Mutating a minibinder against a DUF3299 protein

The target is a DUF3299 domain-containing protein from Luteolibacter pohnpeiensis.

Target sequence: MKMMKITYIMGCLPLLLSNVSAKANDGSVKIVTFKLLGLGSHPDGRPPIYPRSINELAGKKVKITGFVSPYDDPNHMIKLMLTEGAVGCFFCNPPEENGVVLVRFPKNAKPLKWDSDTLTIEGVFHLMGSDKNDDESNGFMYIIDDARVVK

Starting minibinder: MKKKKKLTDFQRFMQRQQIVYYFAQIVADKVDFDDDDDDDDDDDDDIDFLVDKLMEEVKEEFPNLSEKDLDYVKKFFRFLFKQIKAQKKQ

The predicted pose of the binder on its target:
Amino acid sequence: MKMMKITYIMGCLPLLLSNVSAKANDGSVKIVTFKLLGLGSHPDGRPPIYPRSINELAGKKVKITGFVSPYDDPNHMIKLMLTEGAVGCFFCNPPEENGVVLVRFPKNAKPLKWDSDTLTIEGVFHLMGSDKNDDESNGFMYIIDDARVVK
Amino acid sequence: MKKKKKLTDFQRFMQRQQIVYYFAQIVADKVDFDDDDDDDDDDDDDIDFLVDKLMEEVKEEFPNLSEKDLDYVKKFFRFLFKQIKAQKKQ
Repeated sequence: MKMMKITYIMGCLPLLLSNVSAKANDGSVKIVTFKLLGLGSHPDGRPPIYPRSINELAGKKVKITGFVSPYDDPNHMIKLMLTEGAVGCFFCNPPEENGVVLVRFPKNAKPLKWDSDTLTIEGVFHLMGSDKNDDESNGFMYIIDDARVVK
Repeated sequence: MKKKKKLTDFQRFMQRQQIVYYFAQIVADKVDFDDDDDDDDDDDDDIDFLVDKLMEEVKEEFPNLSEKDLDYVKKFFRFLFKQIKAQKKQ
């Protein structure tokens, strides 16, 4: 009598249950710096090039601190840009493409008023071309969606 | 040069910022906000006058700006000047 012990194939479940789920739970918010983001590049007329350390962040929750630049209306920000925190002369030396993060707040969030030089933002990280809604993120190498201001 | 390509949202943002900060630097060095005998809380009229004056210069220096770009620059100037005046009242 041949017994289909395929239950041992189903027995992979203990290995799956023991997998790293509990560990990933805690480390889900990655601290991101502009130094890290500066490793990405966007050659003229070509797709951006991201190292693995940046690609691994795609779709994950991140936290970053940066200088605020309003996108549309400084009194009613539903989008803003973050730039490297020590930019002392923005118009003398504007940030490079890999030094700007587009931040989009949830549709139902209260709009922000621009009243501080820097903000710390937490949200879902996206790379150029990963967003189904490219018309709103066109040309940005780094996007944070579902953003919120954190302490 | 005959380019029909549209600026990306990033490029458009960078262009707007460069225009705003170029003229903001000129205002900081050249325009005097010290209307010292005005205790009138309708200071927005002074801001609007200055913004309109600057927008004439913006249009002269950058005659090909779209209406959206001009509107952004105008809103940004108005915001900056209100912030400067609010700091002086503290």

All structures and binding outcomes here are computed predictions, not measurements.

1. What do F10->N and M14->E do in the binder's first helix? Predicted affinity decreases. F10 rested against target E97, V100, G139 and F140, and M14 against target P95. The polar replacements probably give up useful hydrophobic packing, though the mutant has no reliable pose to inspect.

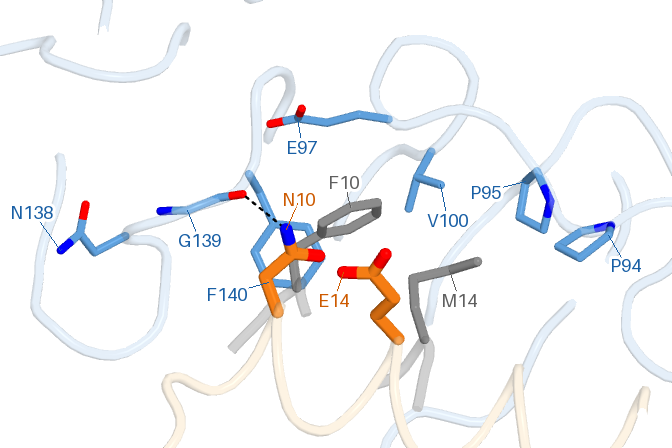
F10->N and M14->E near target P95, V100 and F140, with old side chains gray, new ones orange and target residues blue. Dashes in these pictures mark polar contacts in a single prediction; the text counts only contacts that most of the models share.

2. How about F10->H, with Q83->M in the third helix? This is predicted to bind worse than the starting design, and its placement is uncertain. Q83 had no stable target contact, so suspicion falls on position 10, where histidine offers a smaller, more polar ring.

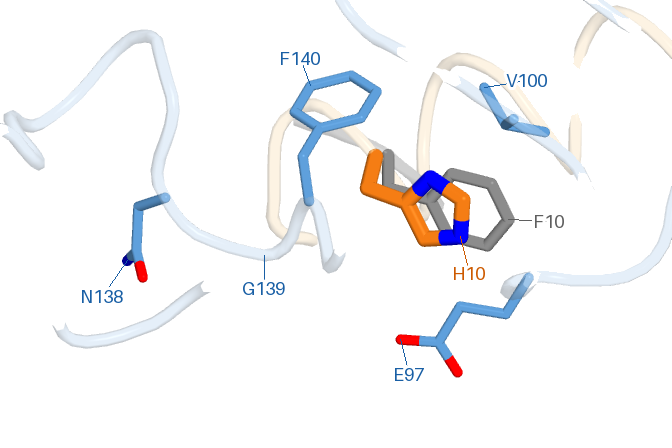
F10->H beside target E97, V100 and F140.

3. Can the first helix take R12->E and Q17->R? The predicted effect is negative. R12 made no lasting contact, while Q17 lay against target F90. Both mutations alter charge, but without a dependable model of the complex, the cause stays open.

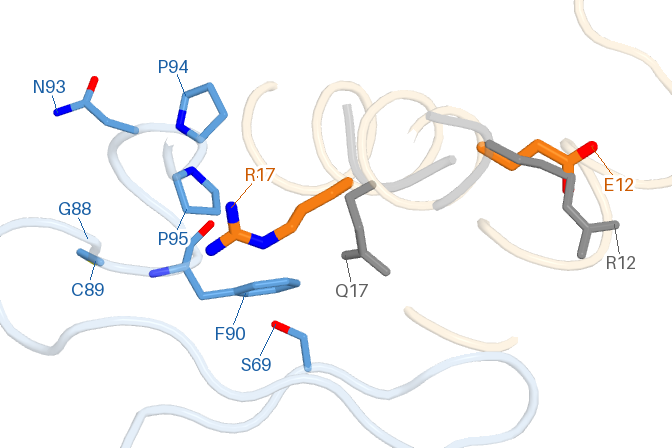
Q17->R and R12->E, with target S69, F90 and P95.

4. What follows from Q25->E in the first helix and Y72->H in the third? The pair is predicted to be damaging. Binder Y72 hydrogen-bonded to the backbone of target P70 and touched target Y71 and D72, whereas Q25 had no steady partner. Histidine may lack the reach, but no convincing pose emerges to check that.

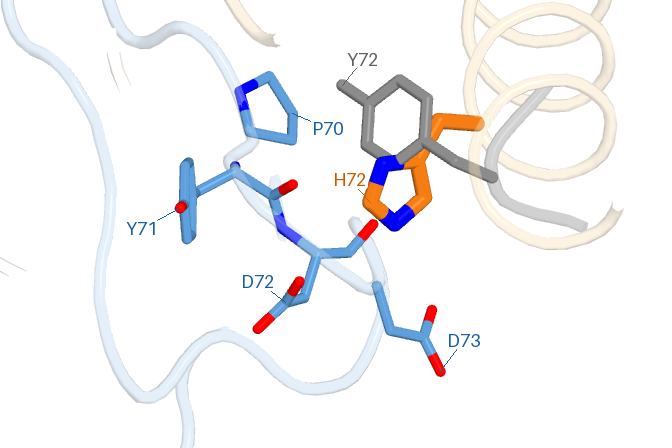
Binder Y72->H near target P70, Y71 and D72.

5. Do M14->S and Q25->R make a difference? Predicted affinity is about the same, so the start remains the working design. The short serine loses target P95, and R25 only grazes target F90. As the binder shifts, its F13 reaches P95 and its D9 hydrogen-bonds to target Y71, perhaps compensating.

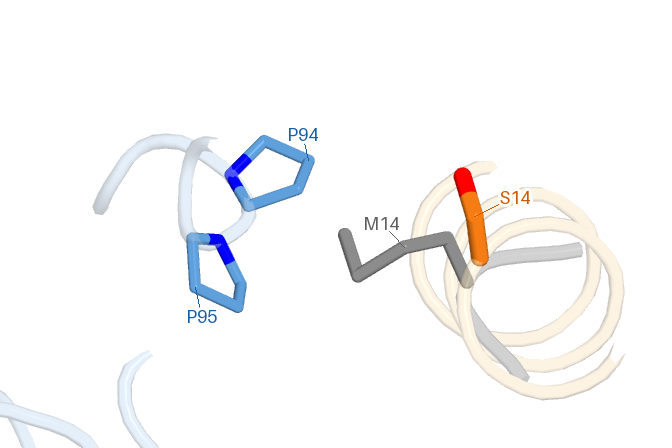
M14->S next to target P94 and P95.

6. What if neighbours change together, as F13->Y and M14->N? The mutant is less likely to bind, by the model, and cannot be placed with confidence. F13 nestled against target S69, Y71 and M81. An added hydroxyl may fit poorly there, but its effect cannot be separated from that of asparagine.

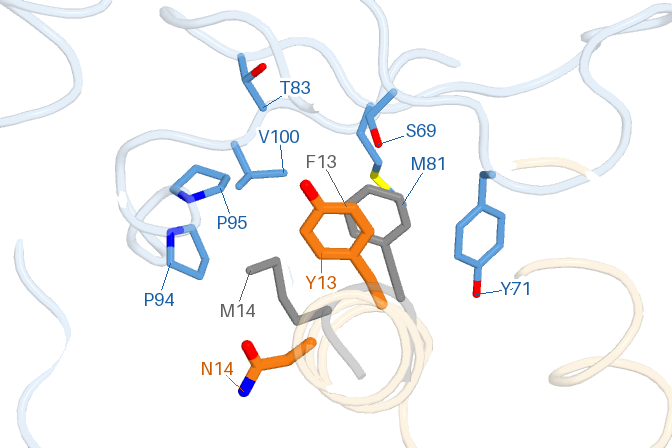
F13->Y and M14->N among target Y71, M81 and P95.

7. How do Y21->F in the first helix and F62->Y in a loop fare? They are predicted to be tolerated, without a gain, and are not kept. Stripped of its hydroxyl, ring 21 trades target F91 for G88. Position 62 has no settled target contact either way.

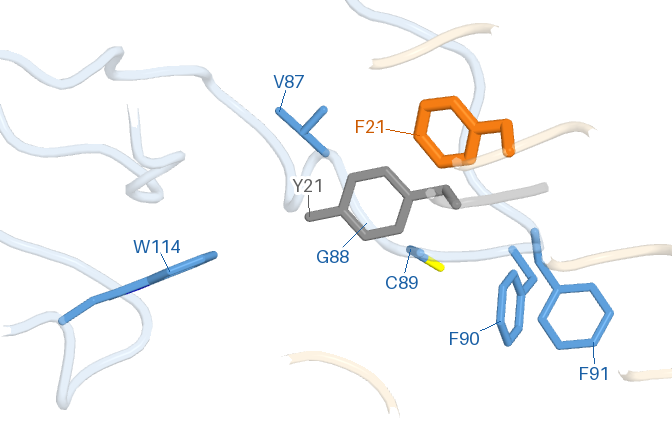
Y21->F beside target G88, F90 and F91.

8. What comes of D9->S and F13->W in the first helix? Predicted affinity increases greatly, and this becomes the working design. W13 keeps target Y71 and M81, adds F90, P95 and V100, and hydrogen-bonds to the P70 backbone. Tryptophan's broad ring and NH donor plausibly suit this hydrophobic patch with its available carbonyl. Position 9 leaves target N138 to hydrogen-bond with the D135 backbone and touch E136 and F140, so either mutation could contribute.

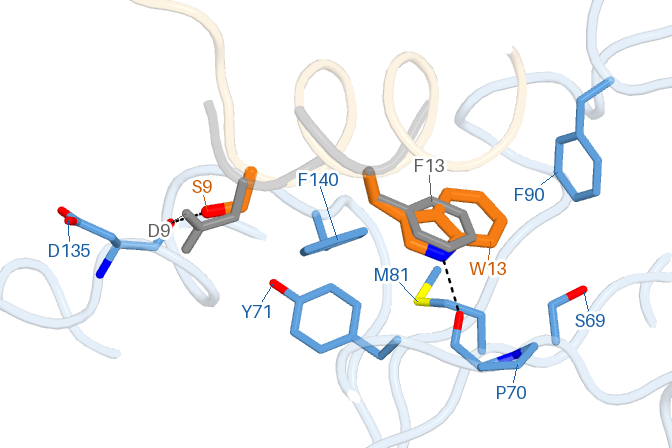
F13->W and D9->S with target P70, Y71, F90, D135 and F140.

9. With S9 and W13 in place, what do Y21->I and third-helix F79->M do? The predicted effect is strongly negative. I21 meets target V87, F90 and F91, where tyrosine met G88 and F90. M79 keeps target P74 but loses N75 and W114. Flat rings may cover these loops better, though either swap could be responsible.

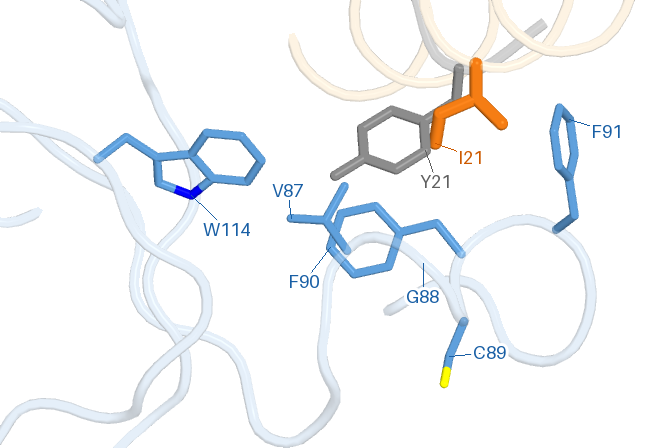
Y21->I near target V87, F90 and F91.

10. And Q17->W with F76->T in the third helix? This design is predicted to bind far worse. W17 spreads beyond target F90 to P70, V87 and W114, but binder M14 and Q18 lose F90. Threonine gives up F76's contact with target W114 and merely brushes P74. The new bulk may disrupt existing packing, or the missing ring may matter.

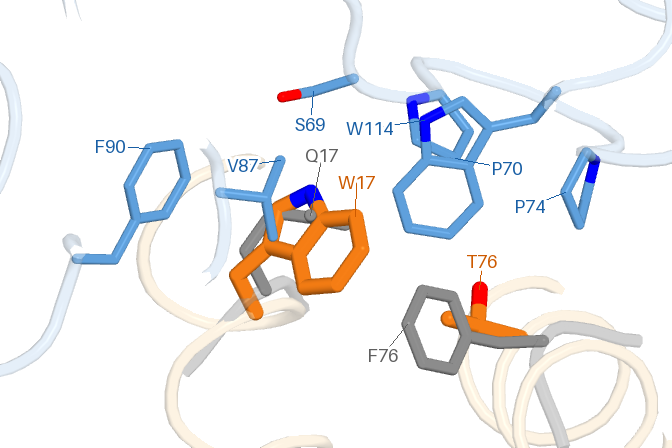
Q17->W and F76->T with target P74, F90 and W114.

11. Where do F10->K and Q17->F lead? Predicted affinity decreases sharply. K10 forms a salt bridge with target E97 but abandons V100 and F140. F17 leaves target F90 for a patch including M81, P95 and V100, the binder shifts, and W13 loses its hydrogen bond to target P70. The charge pair apparently cannot offset those losses.

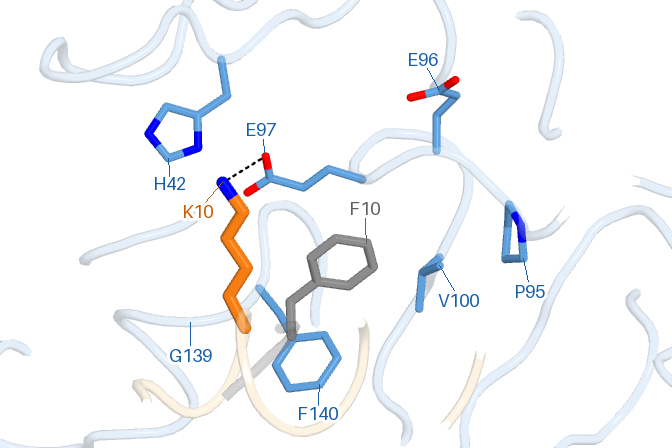
F10->K near target E97, V100 and F140.

12. What about the aromatic mutations M14->W and K75->F? The model makes this design less likely to bind. W14 keeps target P94 and P95 but exchanges F90 for N93. In the third helix, F75 still touches target D73 but cannot form lysine's salt bridge, a plausible part of the cost.

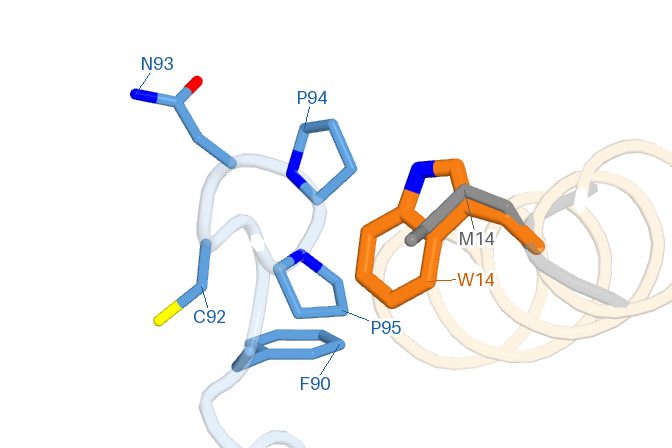
M14->W beside target F90, N93, P94 and P95.

13. How does the first helix respond to R16->W and Q17->M? Together they are predicted to be very damaging. R16 formed a salt bridge with target D72, whereas W16 only skims target Y71. M17 lies against target F90 as glutamine did, making the lost charge pair the likelier cause.

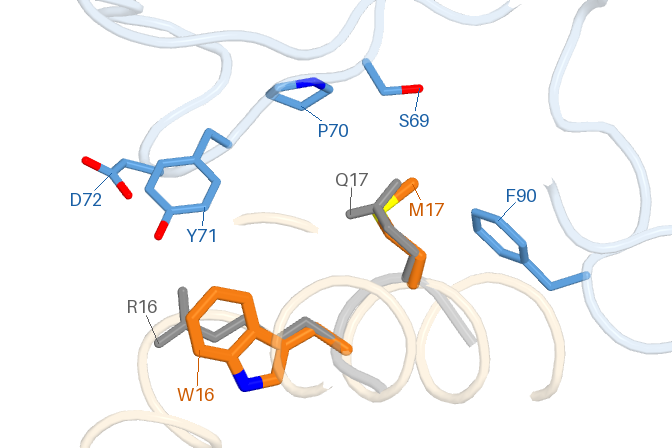
Q17->M and R16->W with target Y71, D72 and F90.

14. Do Y72->F and F79->L in the third helix change the picture? Predicted affinity holds roughly level, and the working design stays. F72 adds target P70 and P74 to its contacts. L79 loses target N75 but retains P74 and W114, and binder L80 also reaches W114. The extra packing may balance the smaller side chain.

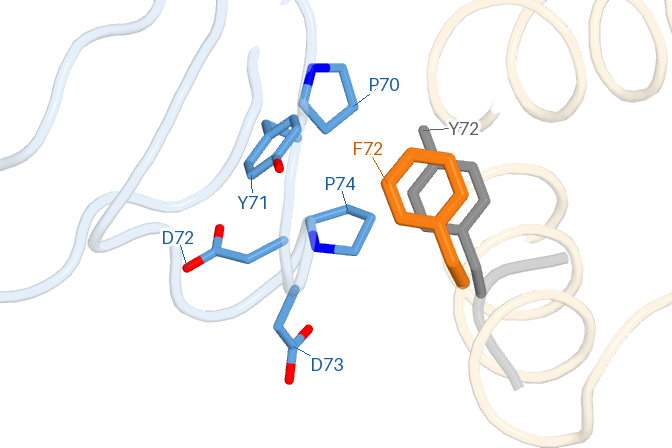
Binder Y72->F among target P70, Y71, D72 and P74.

15. What happens when Q17->M is paired with F23->Y, also in the first helix? The result is predicted to bind better and becomes the working design. M17 stays against target F90, whose ring may prefer methionine to a polar amide. Y23 has no persistent target contact, though it cannot be ruled out. Elsewhere, binder S9 and R12 engage target D135 through a hydrogen bond and a salt bridge. The contrast with step 13 further implicates W16 there.

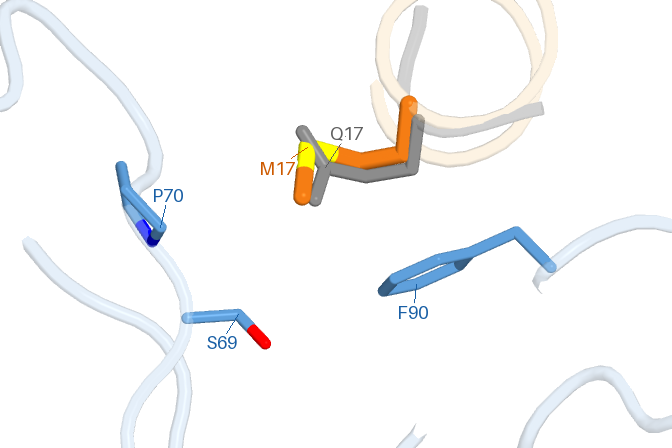
Q17->M near target S69, P70 and F90.

16. With M17 and Y23 carried forward, how do Y21->W and F79->Q perform? Predicted affinity decreases steeply. W21 hydrogen-bonds to the backbone of target V87 but leaves F90. Q79 loses target N75 and sets a polar group against P74 and W114, probably a poor match. The S9 and R12 links to target D135 also disappear.

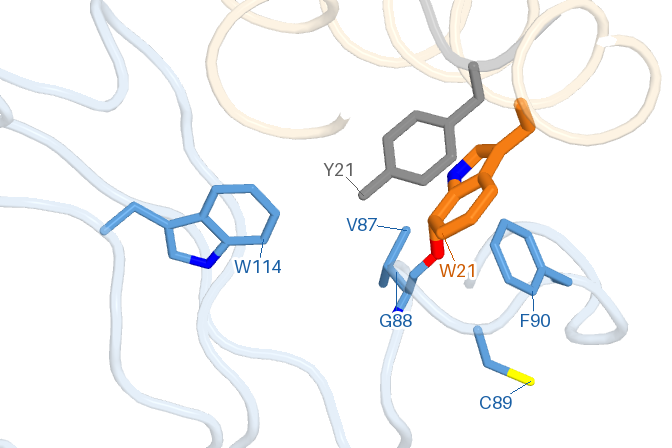
Y21->W beside target V87, G88 and F90.

17. Can F10->I and F79->M stand in for the phenylalanines? The mutant is predicted to bind much worse. I10 touches the same target residues as F10, and M79 keeps target P74 and W114 while losing N75. Yet the binder shifts, and S9 and R12 lose their bonds to target D135. Shape may matter beyond hydrophobicity, though the local contacts explain little.

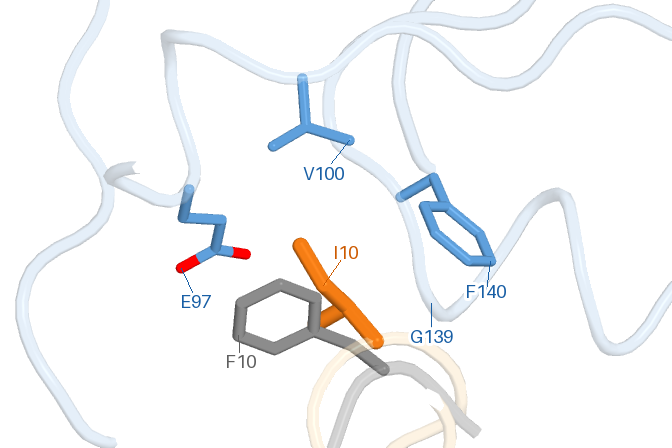
F10->I with target E97, V100 and F140, the old binder overlaid on the new pose.

The best design overall comes from step 15. It carries D9->S, F13->W, Q17->M and F23->Y, and is predicted to bind far better than the start, with a confidently modelled interface.

Final sequence: MKKKKKLTSFQRWMQRMQIVYYYAQIVADKVDFDDDDDDDDDDDDDIDFLVDKLMEEVKEEFPNLSEKDLDYVKKFFRFLFKQIKAQKKQ

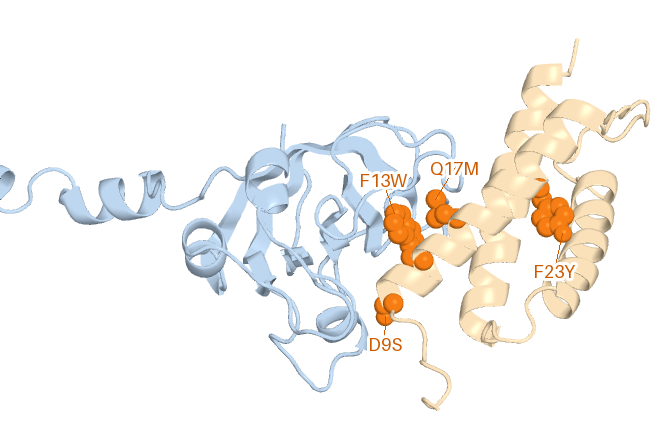
The whole final complex, with the target pale blue, the binder pale orange and side chains that differ from the start as orange spheres.

So what does this target want? The predictions favor a largely hydrophobic helix face laid across its loops. At the centre is binder W13, which combines broad packing with a hydrogen bond to the target P70 backbone. Beside it, they favor phenylalanine at 10 against target V100 and F140, with binder M14, M17 and an aromatic ring at 21 around target F90. On the third helix, large hydrophobic side chains at 76 and 79 cover target P74 and W114.

Near target D135, the predictions favor polar partners: a small hydrogen-bonding serine at binder position 9 and arginine at 12. Designs that swap binder R16 or K75, both near target aspartates, for aromatics are predicted to bind worse.

Because the mutations came in pairs, these preferences are inferences. With that caution, the predictions argue against replacing F10, putting arginine or a bulky ring at 17, using isoleucine or tryptophan at 21, or shrinking 76 to threonine. At 79, leucine is predicted to be tolerated alongside Y72->F, while methionine and glutamine appear only in designs with much lower predicted affinity.